The target was a metallo-beta-lactamase domain-containing protein from Pseudomonadota, possibly a single domain of it: MLAYIPDDKIVYTGDILFNGGHPIVWAGPVDNWINACDLMLGWDVDVVVPGHGPITDKSGVRALKHYLEYVKAEARKRYDEGMTLEQAVDDISLKEFNSWTDAERIYVTVNNLYQEFSGDTSPPDSVKLFGLMARYEERQKMLHGGCGPNCGHSHH

The starting design was a 68-residue helical minibinder: SYYEEIERTARMMLKFADEHMRQVPMPRGEKFIEELKEFKRLSRDPELKRLIQIYIDIFEKELREANQ

Structure prediction before any mutation:
Amino acid sequence: MLAYIPDDKIVYTGDILFNGGHPIVWAGPVDNWINACDLMLGWDVDVVVPGHGPITDKSGVRALKHYLEYVKAEARKRYDEGMTLEQAVDDISLKEFNSWTDAERIYVTVNNLYQEFSGDTSPPDSVKLFGLMARYEERQKMLHGGCGPNCGHSHH
Amino acid sequence: SYYEEIERTARMMLKFADEHMRQVPMPRGEKFIEELKEFKRLSRDPELKRLIQIYIDIFEKELREANQ
Repeated sequence: MLAYIPDDKIVYTGDILFNGGHPIVWAGPVDNWINACDLMLGWDVDVVVPGHGPITDKSGVRALKHYLEYVKAEARKRYDEGMTLEQAVDDISLKEFNSWTDAERIYVTVNNLYQEFSGDTSPPDSVKLFGLMARYEERQKMLHGGCGPNCGHSHH
Repeated sequence: SYYEEIERTARMMLKFADEHMRQVPMPRGEKFIEELKEFKRLSRDPELKRLIQIYIDIFEKELREANQ
């Protein structure tokens, strides 16, 4: 839920914005998050207070919007090609978002997109998704010497 | 190995559980708590078992309060 304070030119985003980290979209249309970004970008706002991470401004909102649009498009392409969830996540380039924390969360967001594309309204298999995220994180640690991909003190 | 996969999965669940207390939405309830209990039982790492139990206690309390 957004809390916009026009007199102070501040918006509080709650769980919509994770500044400096990958979002995690367990359920619901990803377009709802994109629309929330557009709403905030249309307001007269100087300060954006995220649900997690440092205080930011509209640049943080633009980055979130870009990420969600990018991941949705890349997931749609691979879904239409018949790739599985695991194949799709392995194939999607993180690009500049590789600098964000918690990249493993993309498994959950792409799973949600795959469910949306197929009309699957069943609850996500969260234990399976946590296992996939853990395997992804372990693979990233091996590539980056025990830090995640956004570790500022990476020693690879 | 099988035990390493279980412990990695449990650590990922605990990482998410810690962020949940900071407003990260996700489906949780009896099934999530039961999986934590199973991972606790299967883990061979005593410190991980202790950490899992802390979160089990937190989520059981939250579930009881939500079902009041």

The site on the target combined loops carrying Asp15, Phe18, Ile24, Trp26 and His52 with a helical surface running from Ser126 through Val127 and Phe130 to Glu138. Nearby lay the charged residues Asp102, Glu104 and Arg105. Every structure and binding outcome described here was computed, not measured. Each mutant was made from, and compared with, the best design up to that point, called the parent sequence.

The first mutant, R8Y, exchanged a flexible, positive side chain in binder helix 1 for an aromatic one. What Arg8 touched was unknown, because the starting design could not be placed reliably on the target. The mutant ranked about the same and was set aside. Tyr8 lay against target Glu138, a contact that brought no evident gain.

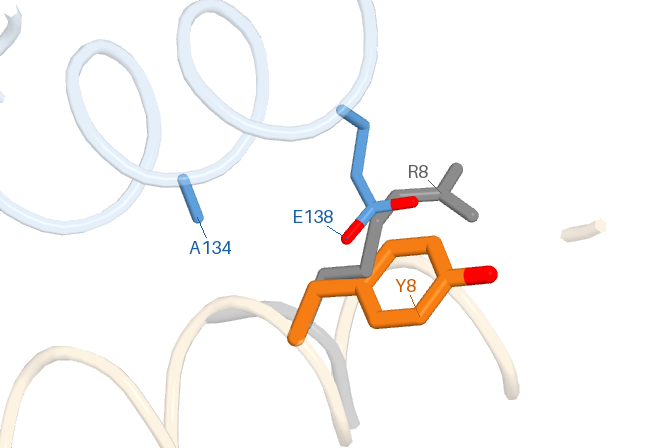
R8Y near target Ala134 and Glu138, with the old side chain in gray, the new one in orange and target residues in blue. Dashes in these pictures mark polar contacts in a single prediction; a bond that most other predictions lack is treated as absent in the text.

M12D put a short acid in place of a helix 1 methionine, whose partners were likewise unknown. The predicted effect was negative. The binder's placement remained uncertain, so contacts could not explain the result, although losing a hydrophobic side chain may have mattered.

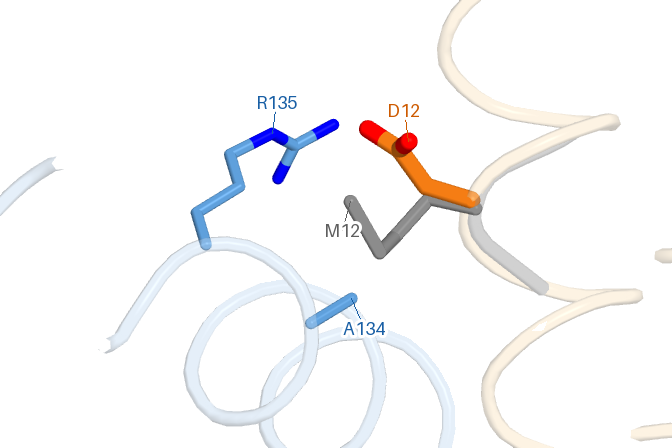
M12D near target Ala134 and Arg135, with the old binder laid onto the new pose.

R8Q/Q23M removed a charge at one helix 1 position and an amide at another, neither with established contacts. The ranking was essentially unchanged, and the parent sequence stayed. Neither new side chain could be assigned a partner with any confidence.

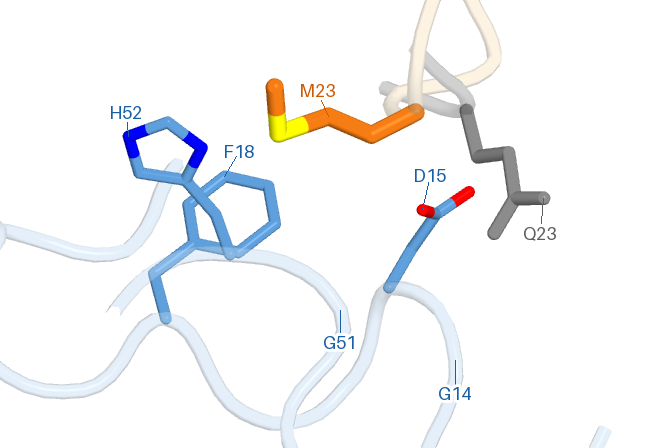
Q23M with target Asp15, Phe18 and His52.

In F16D/I54E, acids replaced hydrophobic residues in helices 1 and 3, again with no known partners. This mutant was predicted to bind worse. It too lacked a dependable position on the target, and the effects of the two replacements could not be separated.

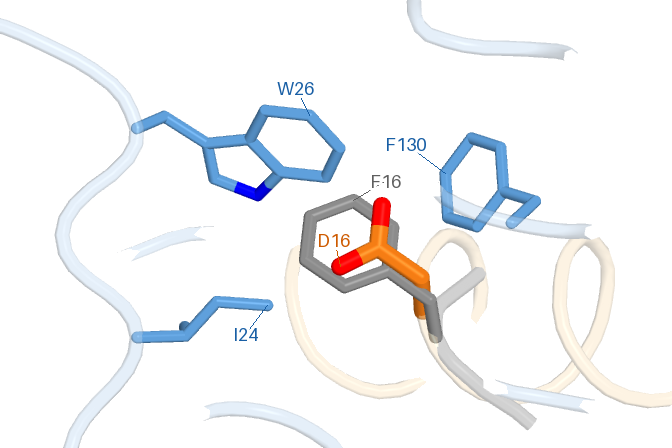
F16D beside target Ile24, Trp26 and Phe130.

F16N/F59H replaced two phenylalanines of unknown contact, in helices 1 and 3, with smaller polar residues. It ranked far better and became the parent sequence. The binder now had a defined position, in which Asn16 hydrogen-bonded to target Arg105 and rested against Phe130, while binder His59 made no lasting contact. A neutral amide plausibly suited this boundary between charged and aromatic surface, but His59 might have helped through the fold, so the credit belonged to the pair.

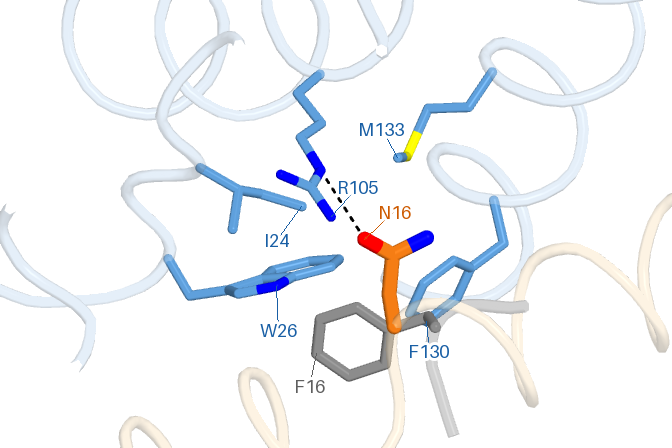
F16N among target Ile24, Trp26, Arg105, Phe130 and Met133.

H20Y/E62Q changed His20 in helix 1, which lay against target Trp26 and Phe130, and Glu62 in helix 3, which had no steady partner. The predicted effect was positive, and both replacements were carried forward. Tyr20 kept the aromatic neighbors and added packing and a hydrogen bond with target Ser126, while binder Glu19 gained contact with target Ile24. Binder Gln62 stayed out of the interface. The longer reach of tyrosine was a likely reason, though it was not tested alone.

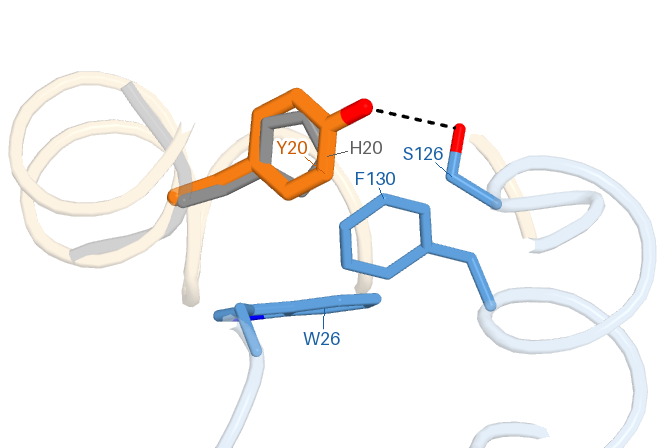
H20Y with target Trp26, Ser126 and Phe130.

E19S/Y20E altered adjacent helix 1 residues. Glu19 had touched target Phe18 and Ile24 and hydrogen-bonded to His52, while Tyr20 had spanned target Trp26, Ser126 and Phe130. The mutant was predicted to bind far worse. Ser19 only grazed target Ile24 and Arg105, and Glu20 scarcely reached the two aromatic rings. Binder Gln23 also lost its bond to the target Ala27 backbone, and binder Phe32 left target Phe130. Together, the smaller polar side chains apparently loosened the whole patch.

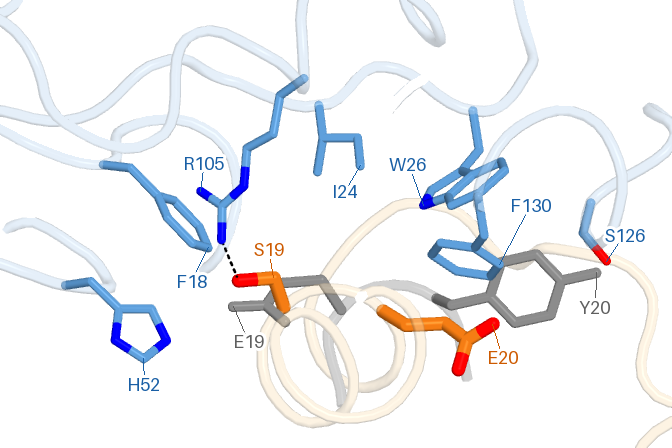
E19S/Y20E with target Phe18, Ile24, Trp26, His52, Arg105, Ser126 and Phe130.

Q23L replaced a helix 1 glutamine that hydrogen-bonded to the target backbone at Ile24, Trp26 and Ala27 and packed against Trp26 and Trp33. It ranked worse. Leu23 touched target Asp15 and Trp26, and binder Val24 also reached Trp26, but binder Glu19 lost target Ile24. A leucine side chain cannot form hydrogen bonds, and the new packing probably failed to make up for them.

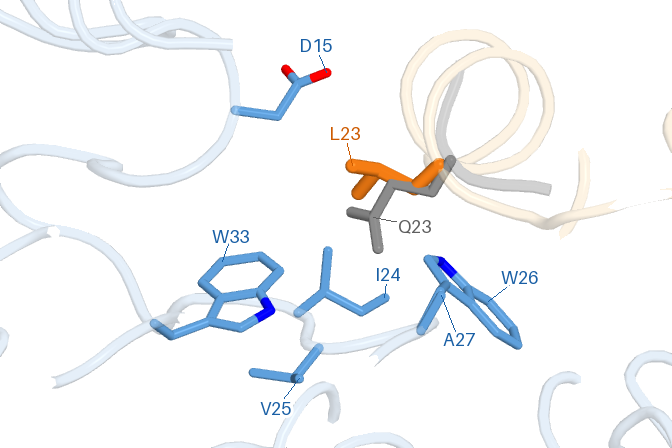
Q23L near target Asp15, Ile24, Val25, Trp26, Ala27 and Trp33.

Y20G removed the entire side chain that met target Trp26, Ser126 and Phe130. The predicted effect was strongly negative. Gly20 made no stable contact, and binder Asn16, Glu19 and Arg22 lost their respective links to target Arg105, Ile24 and Asp15. New contacts from binder Gln23 to target Asp15 and Phe18, and from binder Met26 to target Trp26, did not compensate. The ring seemed to help seat helix 1, which flexible glycine may also have destabilized.

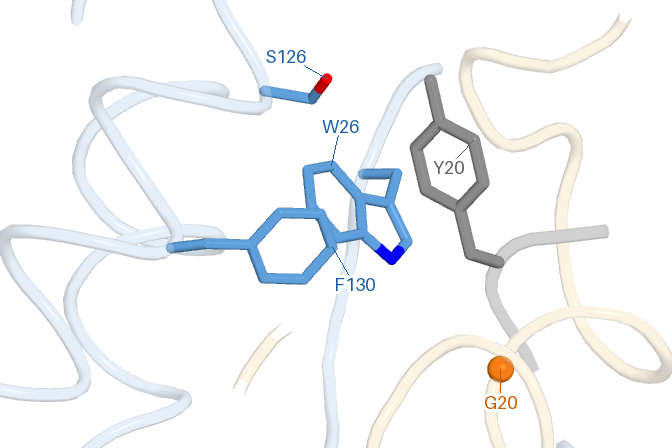
Y20G beside target Trp26, Ser126 and Phe130.

R8Y/F39Y introduced tyrosines at Arg8, which brushed target Ala134 and Glu138, and at Phe39 in helix 2, which rested on target Val127. The pair ranked worse. Tyr8 packed against Glu138 and Tyr39 still met Val127, so the contacts offered no clear explanation. The earlier neutral result for R8Y cast suspicion on the added hydroxyl at position 39, but that result came from a different parent sequence.

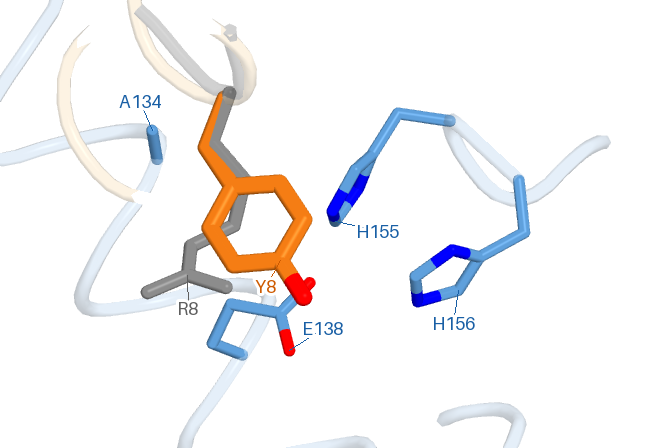
R8Y with target Ala134, Glu138, His155 and His156.

Y55K placed a lysine in helix 3, where Tyr55 had no persistent contact with the target. This mutant was predicted to bind better and became the parent sequence. Lys55 had no steady partner either, leaving the gain unexplained by contacts. An effect on the binder's fold or overall charge was possible.

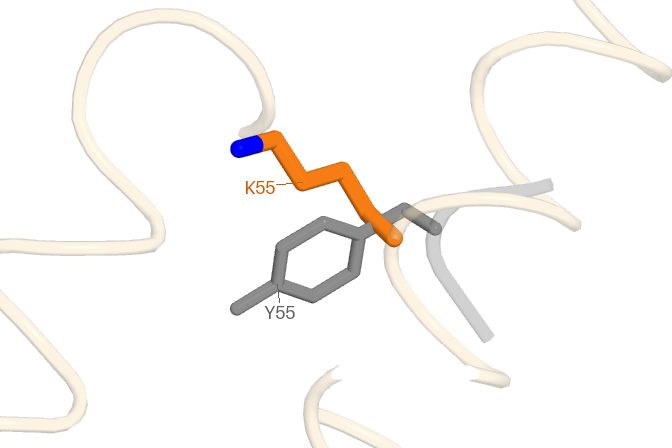
Y55K, with no target residue close enough to be drawn.

E5Y replaced a glutamate early in helix 1 that formed a salt bridge with target Arg135. Predicted binding hardly changed, and the replacement was not kept. Tyr5 only skimmed target Val127 and Gly131, and binder Tyr20 lost its hydrogen bond to target Ser126. Neither that bond nor the salt bridge appeared indispensable.

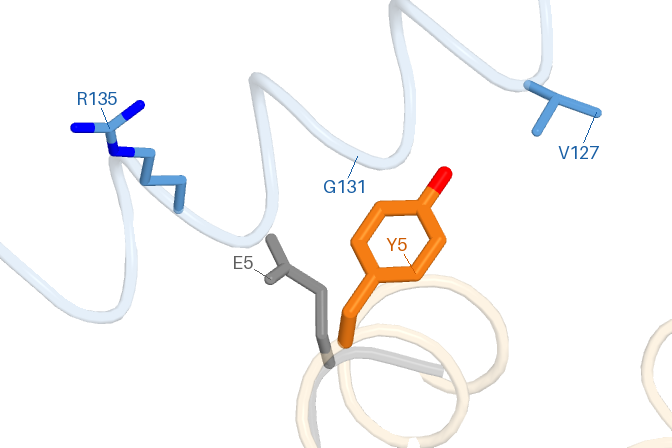
E5Y near target Val127, Gly131 and Arg135.

K15E reversed the charge of a helix 1 lysine that lay against target Asp102 and formed salt bridges with Asp102, Glu104 and Glu137. The predicted effect was negative. Glu15 sat close to the like charges of target Glu104 and Glu137, and the bond from binder Tyr20 to target Ser126 disappeared. Turning attraction into repulsion at this acidic cluster was the likeliest cause.

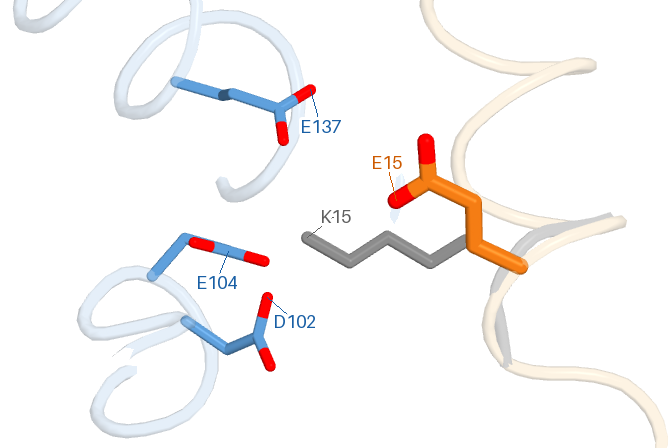
K15E among target Asp102, Glu104 and Glu137.

Q23L/F32Y changed both the glutamine that bonded to the target loop backbone and a helix 2 phenylalanine that touched target Phe130. It ranked far worse. Leu23 again met target Asp15 and Trp26, binder Val24 reached Trp26, and Tyr32 stayed on Phe130. Binder Glu19 moved away from target Asp15 and Ile24, and binder Tyr20 lost its hydrogen bond. The drop exceeded that for Q23L alone, suggesting an added cost from Tyr32, although the parent sequence had since acquired Y55K.

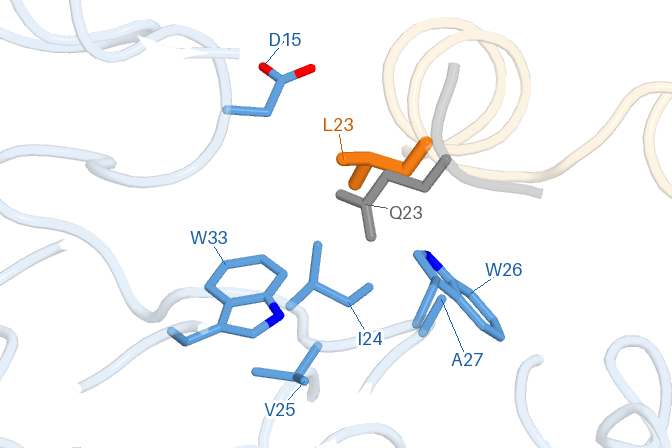
Q23L with target Asp15, Trp33 and the loop from Ile24 to Ala27.

E19Q/R28M neutralized two charges. Glu19 had contacted target Phe18, Ile24 and His52 while sitting near the like charge of Asp15, and Arg28 in helix 2 had leaned on target Pro124. The mutant ranked level with the parent sequence, which was retained. Gln19 packed against target Asp15, Phe18 and Ile24 and hydrogen-bonded to Trp26, while Met28 covered target Pro123 and Pro124. Binder Asn16 and Tyr20 lost their bonds to target Arg105 and Ser126, perhaps offsetting the relief from repulsion.

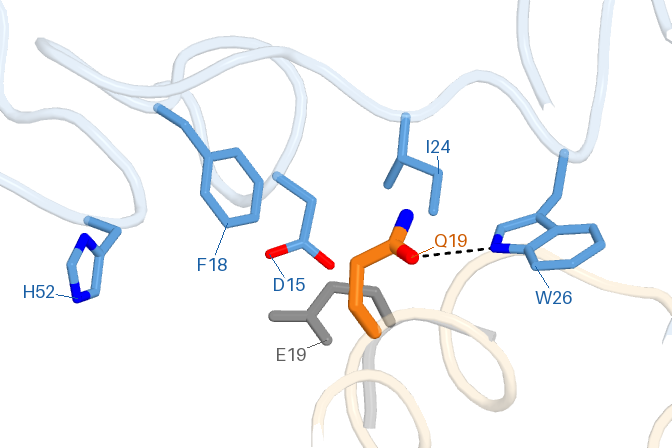
E19Q among target Asp15, Phe18, Ile24, Trp26 and His52.

R8H shortened the arginine, which in this parent sequence rested against target Glu138. The predicted effect was neutral, so Arg8 stayed. His8 made the same contact, consistent with a tolerant position that did not depend on a full positive charge.

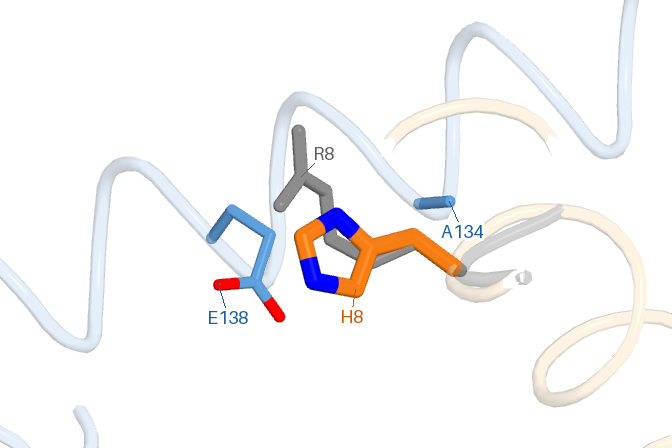
R8H beside target Ala134 and Glu138.

Y20W/E35P enlarged the ring that met target Trp26, Ser126 and Phe130 and put proline in helix 2, where Glu35 touched target Val127. This mutant was predicted to bind far worse. Both new residues kept their packing partners, though Trp20 lacked the hydrogen bond. Binder Asn16 gained target Ile24, while binder Arg28 lost target Pro124. Proline may have distorted the helix, or tryptophan may have been too bulky, and the pair could not distinguish these explanations.

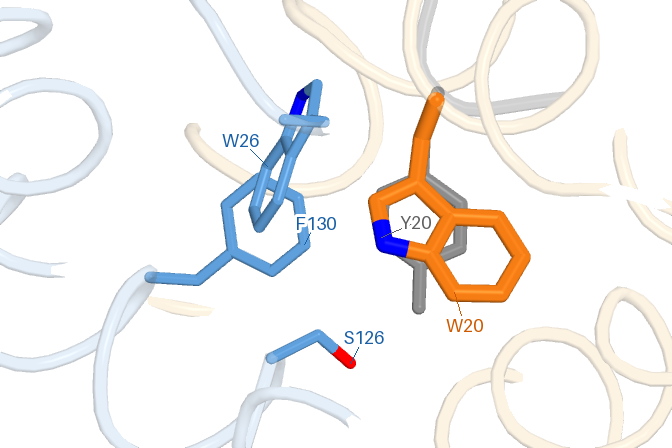
Y20W with target Trp26, Ser126 and Phe130.

Y20M exchanged the same tyrosine, with its aromatic packing and bond to target Ser126, for a flexible hydrophobic chain. It ranked worse. Met20 kept target Trp26 and Phe130 but not Ser126, and binder Asn16 picked up target Ile24. The loss was milder than with glycine, suggesting that hydrophobic bulk did part of the job. Because other mutants had lost the Ser126 bond without penalty, the shape and packing of the tyrosine ring probably mattered beyond that bond.

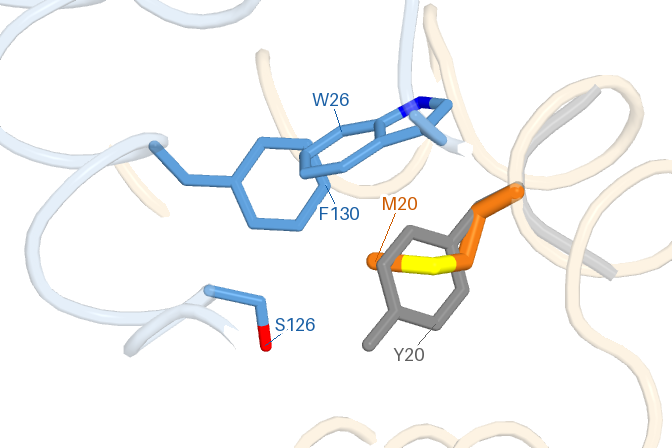
Y20M near target Trp26, Ser126 and Phe130.

The best design overall carried F16N/H20Y/Y55K/F59H/E62Q, ranked far better than the start and had a confidently predicted interface: SYYEEIERTARMMLKNADEYMRQVPMPRGEKFIEELKEFKRLSRDPELKRLIQIKIDIHEKQLREANQ

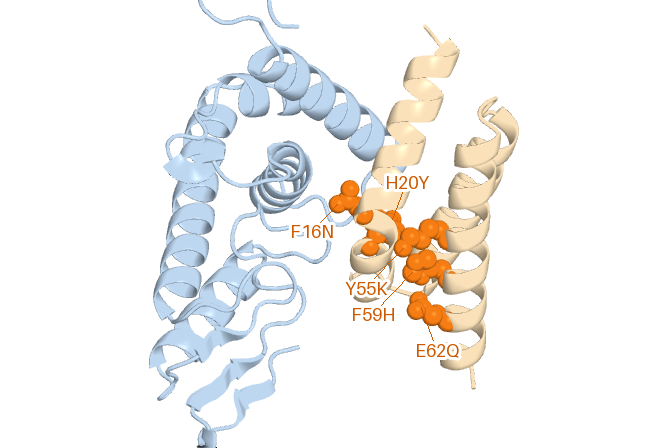
The final complex, with the target in pale blue, the binder in pale orange and side chains that differ from the start as orange spheres.

The predictions favored an interface carried mainly by binder helix 1. They preferred tyrosine at position 20 against target Trp26, Ser126 and Phe130, glutamine at 23 to bond with the target loop backbone, and a positive side chain at 15 facing target Asp102, Glu104 and Glu137. A small neutral amide at 16 suited target Arg105, although it arrived as part of a pair, and position 19 accommodated glutamate or, alongside R28M, glutamine. In the modelled complex, binder Thr9, Met12, Met13 and Phe32 gathered around target Phe130, while binder Glu35 and Phe39 covered target Val127. Binder positions 5 and 8 tolerated change, and lysine was favored over tyrosine at 55, outside the interface.

The predictions disfavored glycine or methionine at binder position 20, leucine at 23, and acids at 12 or 15. With less certainty, because the replacements came in pairs, they also argued against acids at 16, 20 or 54, serine at 19, tryptophan at 20, tyrosine at 32 or 39, and proline within helix 2.